Client: What surface of the target, a DUF4031 domain-containing protein, does this antibody Fv cover?

The target sequence: MTVFIDDMYRYAIGQFRGMQMSHMIADTDAELHALATLIGMKHEWYQGDHYDVPVARRDQALVFGAVAVTWRQCGAMRRRRQVEGRCGAPEEAVRWYAGWRRAQKISTGET

The starting Fv: VH: QITLKESGPTLVKPTQTLTLTCTVSGFSLTSRKRHWIRQPPGKALEWLGVILGFGMAFYNAAFMSRLTITKDNSKNQVVLTMNNMDPVDTATYYCARPRGVSHSQLYWGQGTLVTVSS VL: DIQMTQSPSSLSASVGDRVTITCKASQDIDVYLAWYQQKPGKAPKLLIYDASIRHTGVPDRFSGSGYGTDFTFTISSLQPEDIATYFCQQSMFALLTFGQGTKLEIK

A model of the two together, with the target as the first chain:
Amino acid sequence: MTVFIDDMYRYAIGQFRGMQMSHMIADTDAELHALATLIGMKHEWYQGDHYDVPVARRDQALVFGAVAVTWRQCGAMRRRRQVEGRCGAPEEAVRWYAGWRRAQKISTGET
Amino acid sequence: QITLKESGPTLVKPTQTLTLTCTVSGFSLTSRKRHWIRQPPGKALEWLGVILGFGMAFYNAAFMSRLTITKDNSKNQVVLTMNNMDPVDTATYYCARPRGVSHSQLYWGQGTLVTVSS
Amino acid sequence: DIQMTQSPSSLSASVGDRVTITCKASQDIDVYLAWYQQKPGKAPKLLIYDASIRHTGVPDRFSGSGYGTDFTFTISSLQPEDIATYFCQQSMFALLTFGQGTKLEIK
């Protein structure tokens, strides 16, 4: 099972007045929905590539086998899944994203 | 393929309550975050608030005393209610929804102009 | 709150000119900045996301750069149809913040 949950609850991107949220993502929707069900998230809360998980449920996700990642890794992995069909390894994510961004700049007007 | 449409009155008198509805076409749309944003004529965009997939809403502090955002999942609608309208609230009102992995990518509705005058 | 300071507020240029607009964030937003084009009476149109990535179908004369707090939007060769207001938007925080816009006119 390759499900990931980030630490954005610690930072402004995960702060909603009085509530702290993390992203939960996975290599496949089947894995993502399965773990979401185990932690009591309703399928209708799915956002197309992730669940927004309140911090109160984050520890339960980790107990069920979600892998902790940083919010920067999560953002990169979400993009990687969009582009390549899989999140990839968290430890490579930020480097992959930097490379992908450079490739996009080259295609926008450089020889 | 994703279409958002704002609907409601185009003319409101001062002190009245404005109610606007955002209707979304496409797959699984009632579960997605929805933003409300307005633009007074000739002025900058103002973010009003967001409702999350599970129904909790968060507001711009400048508006939170008179602003309510709710969802009606049975009708695939998100509703903006703004009390005590004033002529300075004349603006085009937009709903918007995330379209990609970053918060920078939004689907925008076409907008609806609401005029507040006697 | 993140404040987005955009400059200039208006700009007049000739067809074929290189146009540059800047946006400064009051704190580090990494690459989480978008550029929009808005024509009168229309909803904003996304041009650039993640600071430098053109949205699908956007002509390659539009580009963006920056990281952290300082961001630049460029039109390499201005066309008549580029008359619009351009604005930046940050989305690192859950509460969205917009620049005040730059009105671009052709002289």
């Amino acid at each position: 099972m390759t499900v990931f949950i980030d630490d954005m609850y610690r930072y402004a991107i995960g702060q909603f007045r009085g509530m702290q949220m993390s992203h939960m993502i996975a290599d496949t929707d089947a894995e993502l929905h399965a773990l979401a069900t185990l932690i009591g998230m309703k399928h209708e809360w799915y956002q197309g590539d992730h669940y927004d998980v309140p911090v109160a449920r984050r520890d339960q996700a980790l107990v069920f086998g979600a892998v902790a990642v940083t919010w920067r890794q999560c953002g990169a992995m979400r993009r990687r899944r969009q582009v390549e069909g899989r999140c990839g390894a968290p430890e490579e994510a930020v480097r992959w994203y930097a490379g992908w961004r450079r490739a996009q700049k080259i295609s926008t007007g450089e020889t | 393929q994703i279409t958002l449409k704002e609907s409601g009155p185009t003319l409101v008198k001062p002190t009245q309550t404005l109610t606007l509805t955002c209707t979304v076409s496409g797959f699984s749309l009632t579960s997605r975050k929805r933003h409300w944003i307005r633009q007074p004529p000739g002025k900058a965009l103002e973010w009003l608030g967001v409702i999350l997939g599970f129904g909790m809403a968060f507001y711009n502090a400048a508006f939170m005393s008179r602003l309510t955002i709710t969802k009606d999942n049975s009708k695939n609608q998100v509703v903006l209610t703004m009390n005590n309208m004033d002529p300075v609230d004349t603006a085009t009102y937009y709903c918007a929804r995330p379209r990609g992995v970053s918060h920078s990518q939004l689907y925008w509705g076409q907008g609806t102009l609401v005029t507040v005058s006697s | 709150d993140i404040q987005m300071t955009q400059s200039p507020s208006s700009l007049s240029a000739s067809v074929g000119d290189r146009v540059t607009i800047t946006c400064k964030a009051s704190q580090d937003i990494d690459v989480y900045l978008a550029w929009y084009q808005q024509k009168p009476g229309k909803a904003p149109k996304l041009l650039i996301y993640d600071a430098s990535i053109r949205h699908t179908g956007v002509p390659d004369r539009f580009s963006g750069s920056g990281y952290g707090t300082d961001f630049t939007f460029t039109i390499s060769s201005l066309q008549p149809e580029d008359i619009a207001t351009y604005f930046c938007q940050q989305s690192m925080f859950a509460l969205l913040t917009f620049g005040q816009g730059t009105k671009l006119e052709i002289k």

Consultant: The heavy chain mainly covers a hydrophobic patch around M19, M21 and W45, plus the polar Q47 and D52. The light chain lies along helices bearing W71, R72, R79, Y97 and R101. All structures here are computed, and binding outcomes are predicted from them, not measured. Numbering is sequential along each chain, and residues without a chain label are the target's.

Client: Heavy-chain K33 salt-bridges D52 and makes a backbone hydrogen bond with Q47; light-chain R54 touches T108. Is heavy-chain K33→H with light-chain R54→S an upgrade or a downgrade?

Consultant: A large predicted downgrade, with no reliable pose. Shorter, mostly neutral histidine probably loses the salt bridge, though either mutation could be responsible.

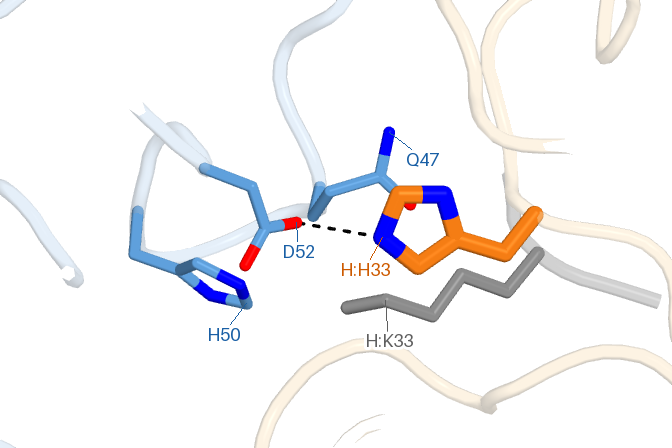
Heavy-chain K33→H near Q47 and D52, with the old side chain gray, the new one orange and target residues blue. Throughout, dashed lines are the polar contacts of just the one model drawn; the description keeps to bonds found in a majority of the models.

Client: Heavy-chain F54 rests against M19, M21 and W45, and heavy-chain V101 against R78 and R79. Will the target be bound less tightly after heavy-chain F54→W and V101→D?

Consultant: No, about equally tightly in the prediction, so neither is kept. Tryptophan leaves M19 but reaches M41, D52 and P54, while aspartate only grazes D49 and Q82. Gains and losses may cancel.

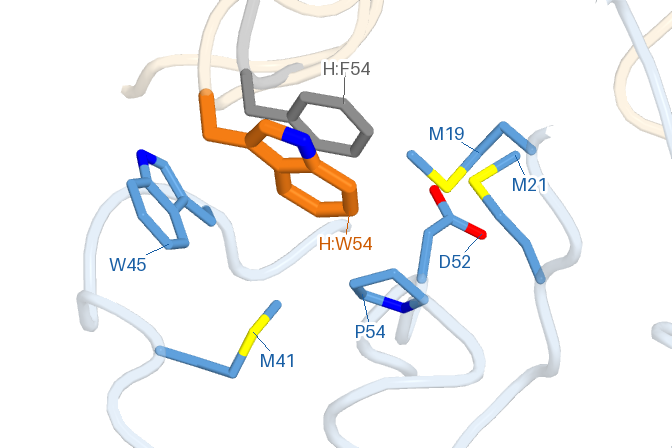
Heavy-chain F54→W among M19, M21, M41 and W45.

Client: Heavy-chain R32 touches Q47 and hydrogen-bonds its backbone; heavy-chain F58 meets F16 and R17. How would you characterise heavy-chain R32→K with F58→Y?

Consultant: Greatly impaired predicted binding. Both swaps look conservative, and without a trustworthy pose the cause is unclear.

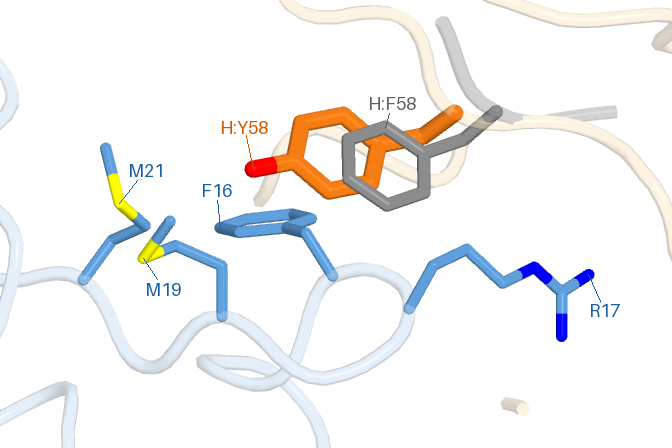
Heavy-chain F58→Y beside F16 and R17.

Client: Light-chain A51 grazes R101. Can light-chain A51→Q with heavy-chain R32→T, again replacing Q47's partner, out-bind the reference, our best design so far?

Consultant: No, it is predicted to fall short, and its placement is uncertain. Two setbacks involving heavy-chain R32 suggest the arginine matters, though neither isolates it.

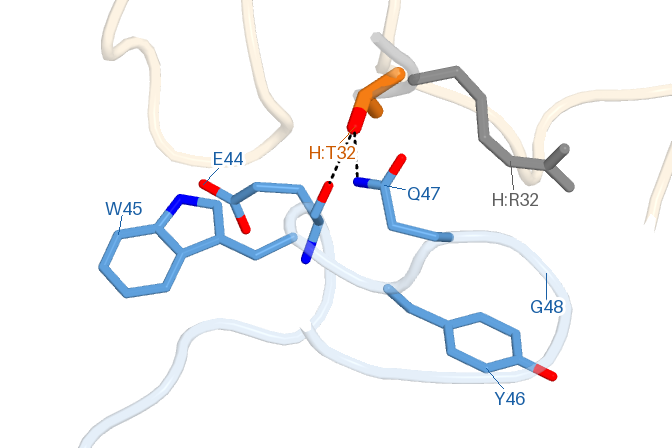
Heavy-chain R32→T near Y46, Q47 and G48.

Client: Heavy-chain L52 has no steady contact, while heavy-chain F54 covers the methionine patch. What consequence do heavy-chain L52→S and F54→R have?

Consultant: Predicted binding becomes much weaker, with no convincing pose. A charge probably suits that greasy surface poorly.

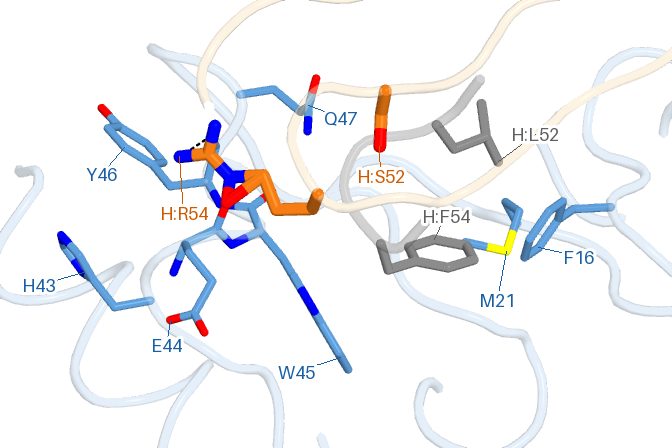
Heavy-chain F54→R and L52→S near F16, M21 and W45.

Client: Heavy-chain M56 touches M19; heavy-chain Q105 has no consistent partner. What is the impact of heavy-chain M56→Y and Q105→L?

Consultant: Computed binding strength decreases. The complex is too uncertain for contacts to explain why.

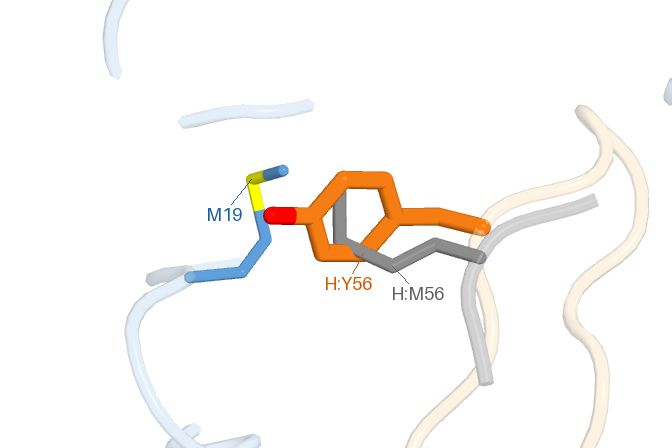
Heavy-chain M56→Y beside M19.

Client: Light-chain V31 leans on R101; light-chain A94 makes no lasting contact. Is light-chain V31→T with A94→P an upgrade or a downgrade?

Consultant: A predicted downgrade, without a dependable pose. Threonine adds polarity at a packing contact and proline restricts the CDR-L3 backbone; either might hurt.

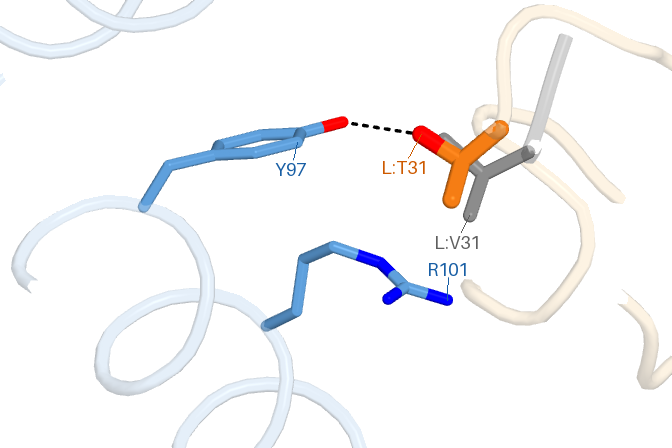
Light-chain V31→T near Y97 and R101.

Client: Will the target be bound less tightly after heavy-chain F54→R and F58→W, replacing the rings on the methionine patch and on F16 and R17?

Consultant: Yes, far less tightly by prediction, with no clear placement. Both designs carrying this arginine fare badly, making it the likelier cause.

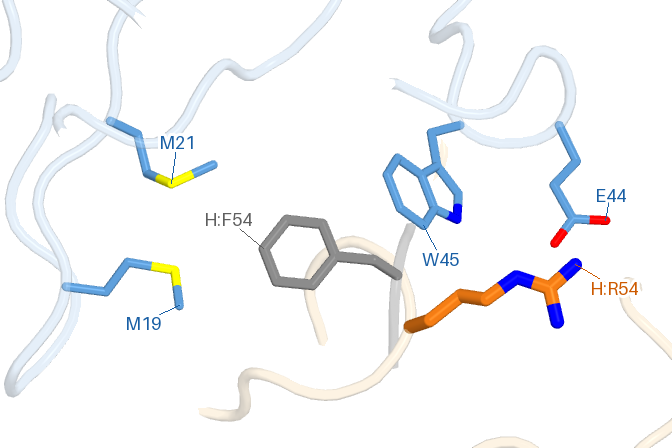
Heavy-chain F54→R laid onto the earlier design's pose, near M19, M21 and W45.

Client: Light-chain M92 touches I13 and W71. Can light-chain M92→V, with A94→G at that nearby non-contacting position, out-bind the reference?

Consultant: Yes, it is predicted to, and it becomes the reference. Valine keeps only W71, and glycine makes no steady contact. The smaller residues may let CDR-L3 settle better, but contacts alone don't explain the gain.

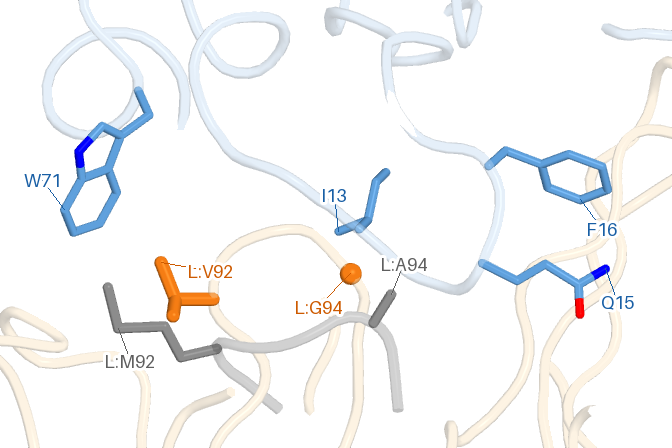
Light-chain M92→V and A94→G near I13 and W71.

Client: In this reference, heavy-chain G53 skims W45 and Q47, and light-chain I53 sits against W100. What consequence do heavy-chain G53→D and light-chain I53→Q have?

Consultant: Modelled binding becomes much weaker, and the pose is unresolved. Aspartate may crowd a tight spot, or glutamine may be too polar for W100.

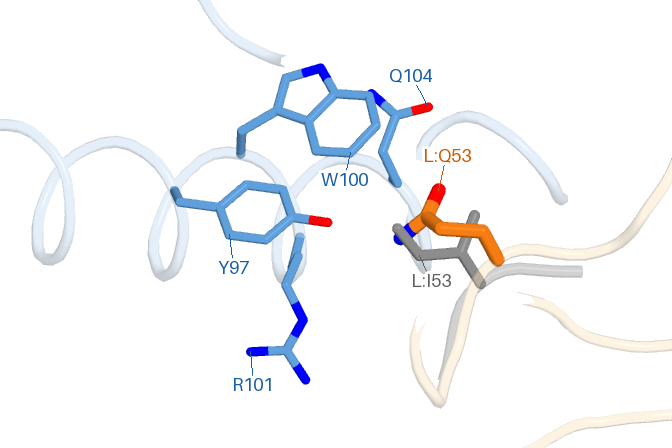
Light-chain I53→Q laid onto the earlier design's pose, near W100 and Q104.

Client: Heavy-chain F58 touches F16; light-chain S52 brushes R101 and K105. What is the impact of heavy-chain F58→L with light-chain S52→R?

Consultant: Predicted binding strength decreases sharply, leaving no credible pose. Repulsion between the new arginine and those positive residues is plausible, though leucine may contribute.

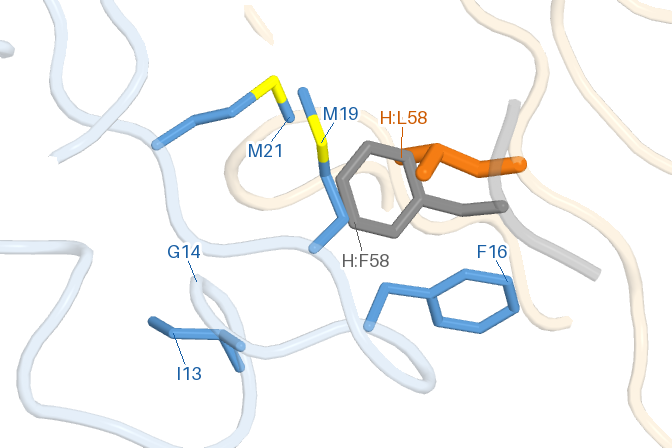
Heavy-chain F58→L near I13, F16 and M19.

Client: Heavy-chain H103 hydrogen-bonds R78, and light-chain V31 still meets R101. Is heavy-chain H103→Q with light-chain V31→Q an upgrade or a downgrade?

Consultant: A predicted downgrade. The light-chain glutamine adds a hydrogen bond to Y97, but the heavy-chain one scarcely reaches G75 and R78. Losing the histidine's contact may outweigh that gain.

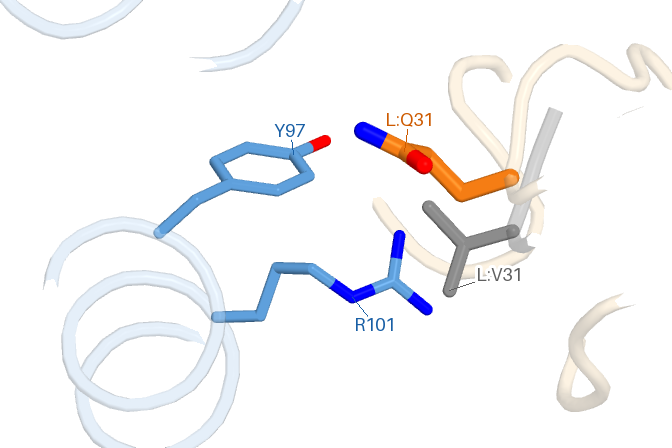
Light-chain V31→Q beside Y97 and R101.

Client: Light-chain F93 nestles against M8, Y11 and W71, while light-chain S52 skims R101 and K105. Will the target be bound less tightly after light-chain S52→W and F93→G?

Consultant: Yes, less tightly, as modelled. Tryptophan lies against R101, Q104 and K105, but glycine gives up most of the ring's contacts, and light-chain D50 loses its bond to Y97. The uncovered hydrophobic patch is a likely cost.

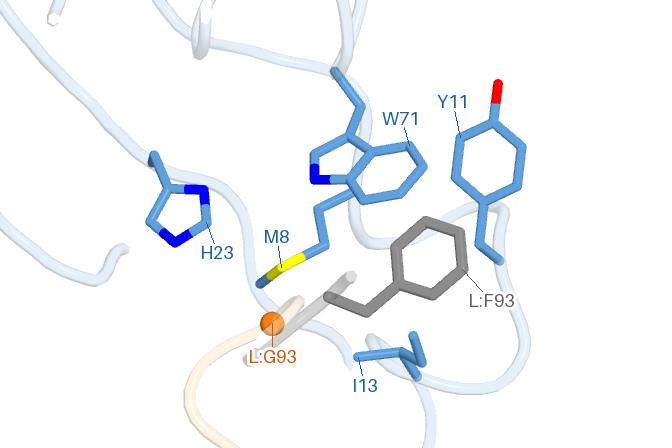
Light-chain F93→G near M8, Y11 and W71.

Client: Heavy-chain L29 has no regular contact, and heavy-chain H103 bonds to R78. How would you characterise heavy-chain L29→R with H103→Y?

Consultant: Improved predicted binding, so both join the reference. Tyrosine presses against H23 and G75 and hydrogen-bonds the backbone of W71 and G75; arginine merely grazes E44. The tyrosine's longer reach and hydroxyl look the likelier explanation, though the two mutations aren't separated.

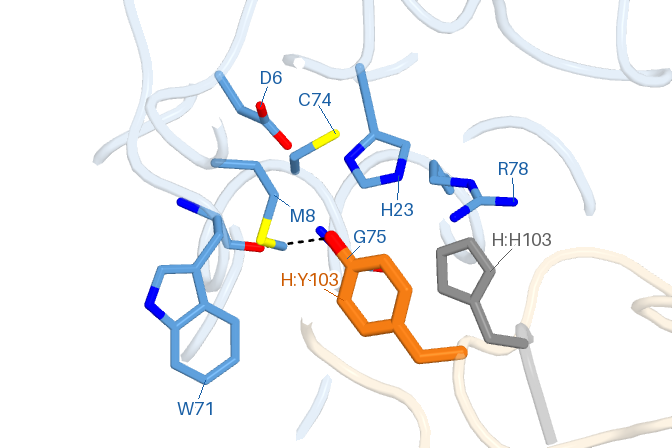
Heavy-chain H103→Y among H23, W71, G75 and R78.

Client: Heavy-chain F58 now meets I13, G14 and M19, and heavy-chain V101 meets D49, R78, R79 and Q82. Can heavy-chain F58→S with V101→G out-bind the reference?

Consultant: No, it roughly ties in the prediction, and the reference stays. Serine touches F16 and R17, while glycine makes a backbone hydrogen bond with D49. These may offset the lost packing.

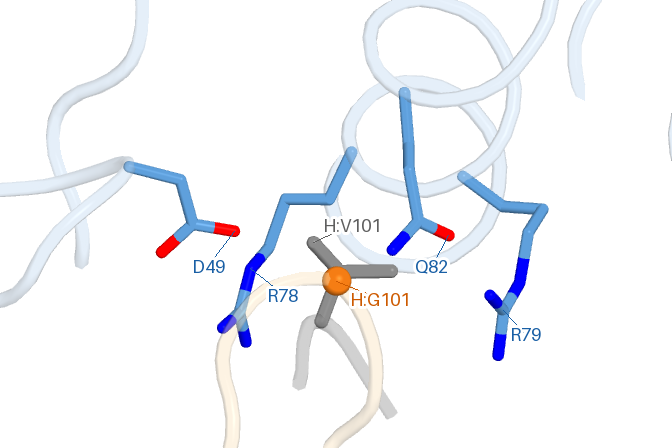
Heavy-chain V101→G near D49, R78, R79 and Q82.

Client: Heavy-chain M56 contacts F16 and M19; light-chain I53 contacts W100. What consequence do heavy-chain M56→F and light-chain I53→L have?

Consultant: Predicted binding becomes stronger, and both are carried forward. Phenylalanine keeps M19, which heavy-chain F54 also regains, and leucine spans W100, R101 and Q104. Better hydrophobic fit at either site could account for it.

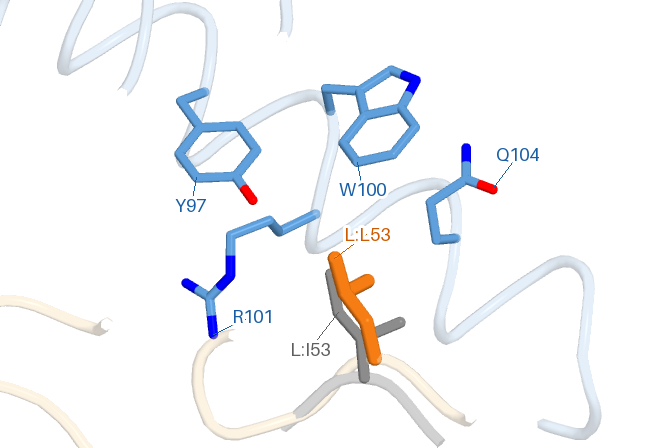
Light-chain I53→L beside W100, R101 and Q104.

Client: Heavy-chain R99 lacks a steady contact; heavy-chain V101 keeps its four partners and makes a backbone hydrogen bond with R78. What is the impact of heavy-chain R99→K and V101→G?

Consultant: Computed binding strength is essentially unaffected, so the reference stands. Glycine makes backbone hydrogen bonds with D49 and R79, perhaps compensating for the missing side chain.

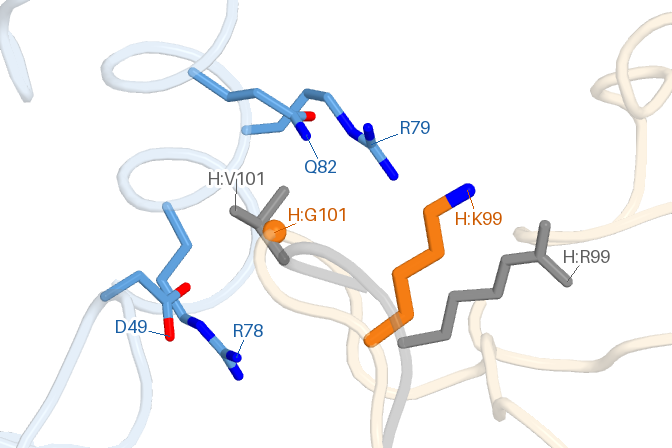
Heavy-chain V101→G and R99→K near D49 and R79.

Client: Heavy-chain G100 only brushes R78. Is heavy-chain G100→I with V101→G, removing that same valine, an upgrade or a downgrade?

Consultant: Neither; a predicted sideways move, and it isn't kept. Isoleucine touches G48 and D49 and makes a backbone hydrogen bond with Q82, while glycine bonds with D49. Two light-chain hydrogen bonds to R101 disappear, possibly cancelling the gains.

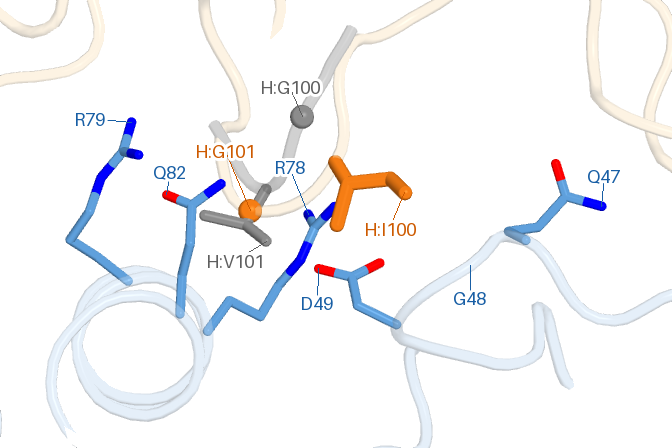
Heavy-chain V101→G and G100→I near G48, D49 and Q82.

Client: Which design is best overall?

Consultant: The one carrying heavy-chain L29→R, M56→F and H103→Y with light-chain I53→L, M92→V and A94→G. It is predicted to bind far better than the start, with a confidently modelled interface.

Its sequence: VH: QITLKESGPTLVKPTQTLTLTCTVSGFSRTSRKRHWIRQPPGKALEWLGVILGFGFAFYNAAFMSRLTITKDNSKNQVVLTMNNMDPVDTATYYCARPRGVSYSQLYWGQGTLVTVSS VL: DIQMTQSPSSLSASVGDRVTITCKASQDIDVYLAWYQQKPGKAPKLLIYDASLRHTGVPDRFSGSGYGTDFTFTISSLQPEDIATYFCQQSVFGLLTFGQGTKLEIK

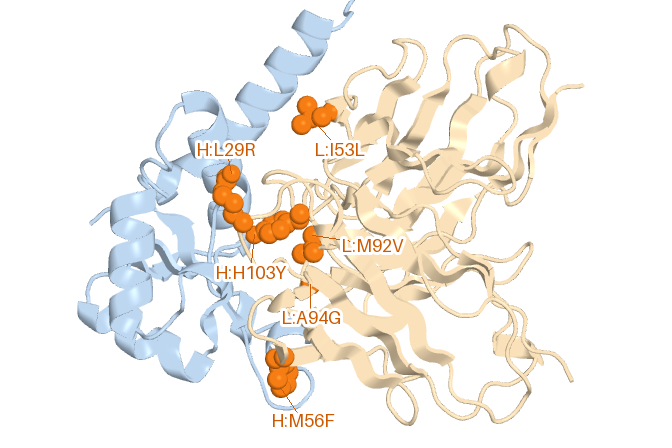
The whole final complex, target pale blue and binder pale orange, with side chains that differ from the start as orange spheres.

Client: So what does this target want from a binder?

Consultant: Mutations come in pairs here, so single-position preferences are inferences. The predictions favor aromatic rings at heavy-chain 54 and 56 over the methionine patch, with phenylalanine the supported choice at 56. They also favor heavy-chain Y103 reaching the backbone of W71 and G75, light-chain V92 and F93 against W71, and light-chain L53 on W100.

Around these, the favored design matches charges: heavy-chain K33 with D52, light-chain D28 and D30 with R72, and light-chain D50 with R79. It also retains heavy-chain R32 beside Q47. Heavy-chain 101 is tolerant, with aspartate or glycine appearing in designs that tie.

The predictions argue against charges at heavy-chain 53 and 54, arginine facing R101 and K105, replacing heavy-chain R32 or K33, and stripping the ring from light-chain 93.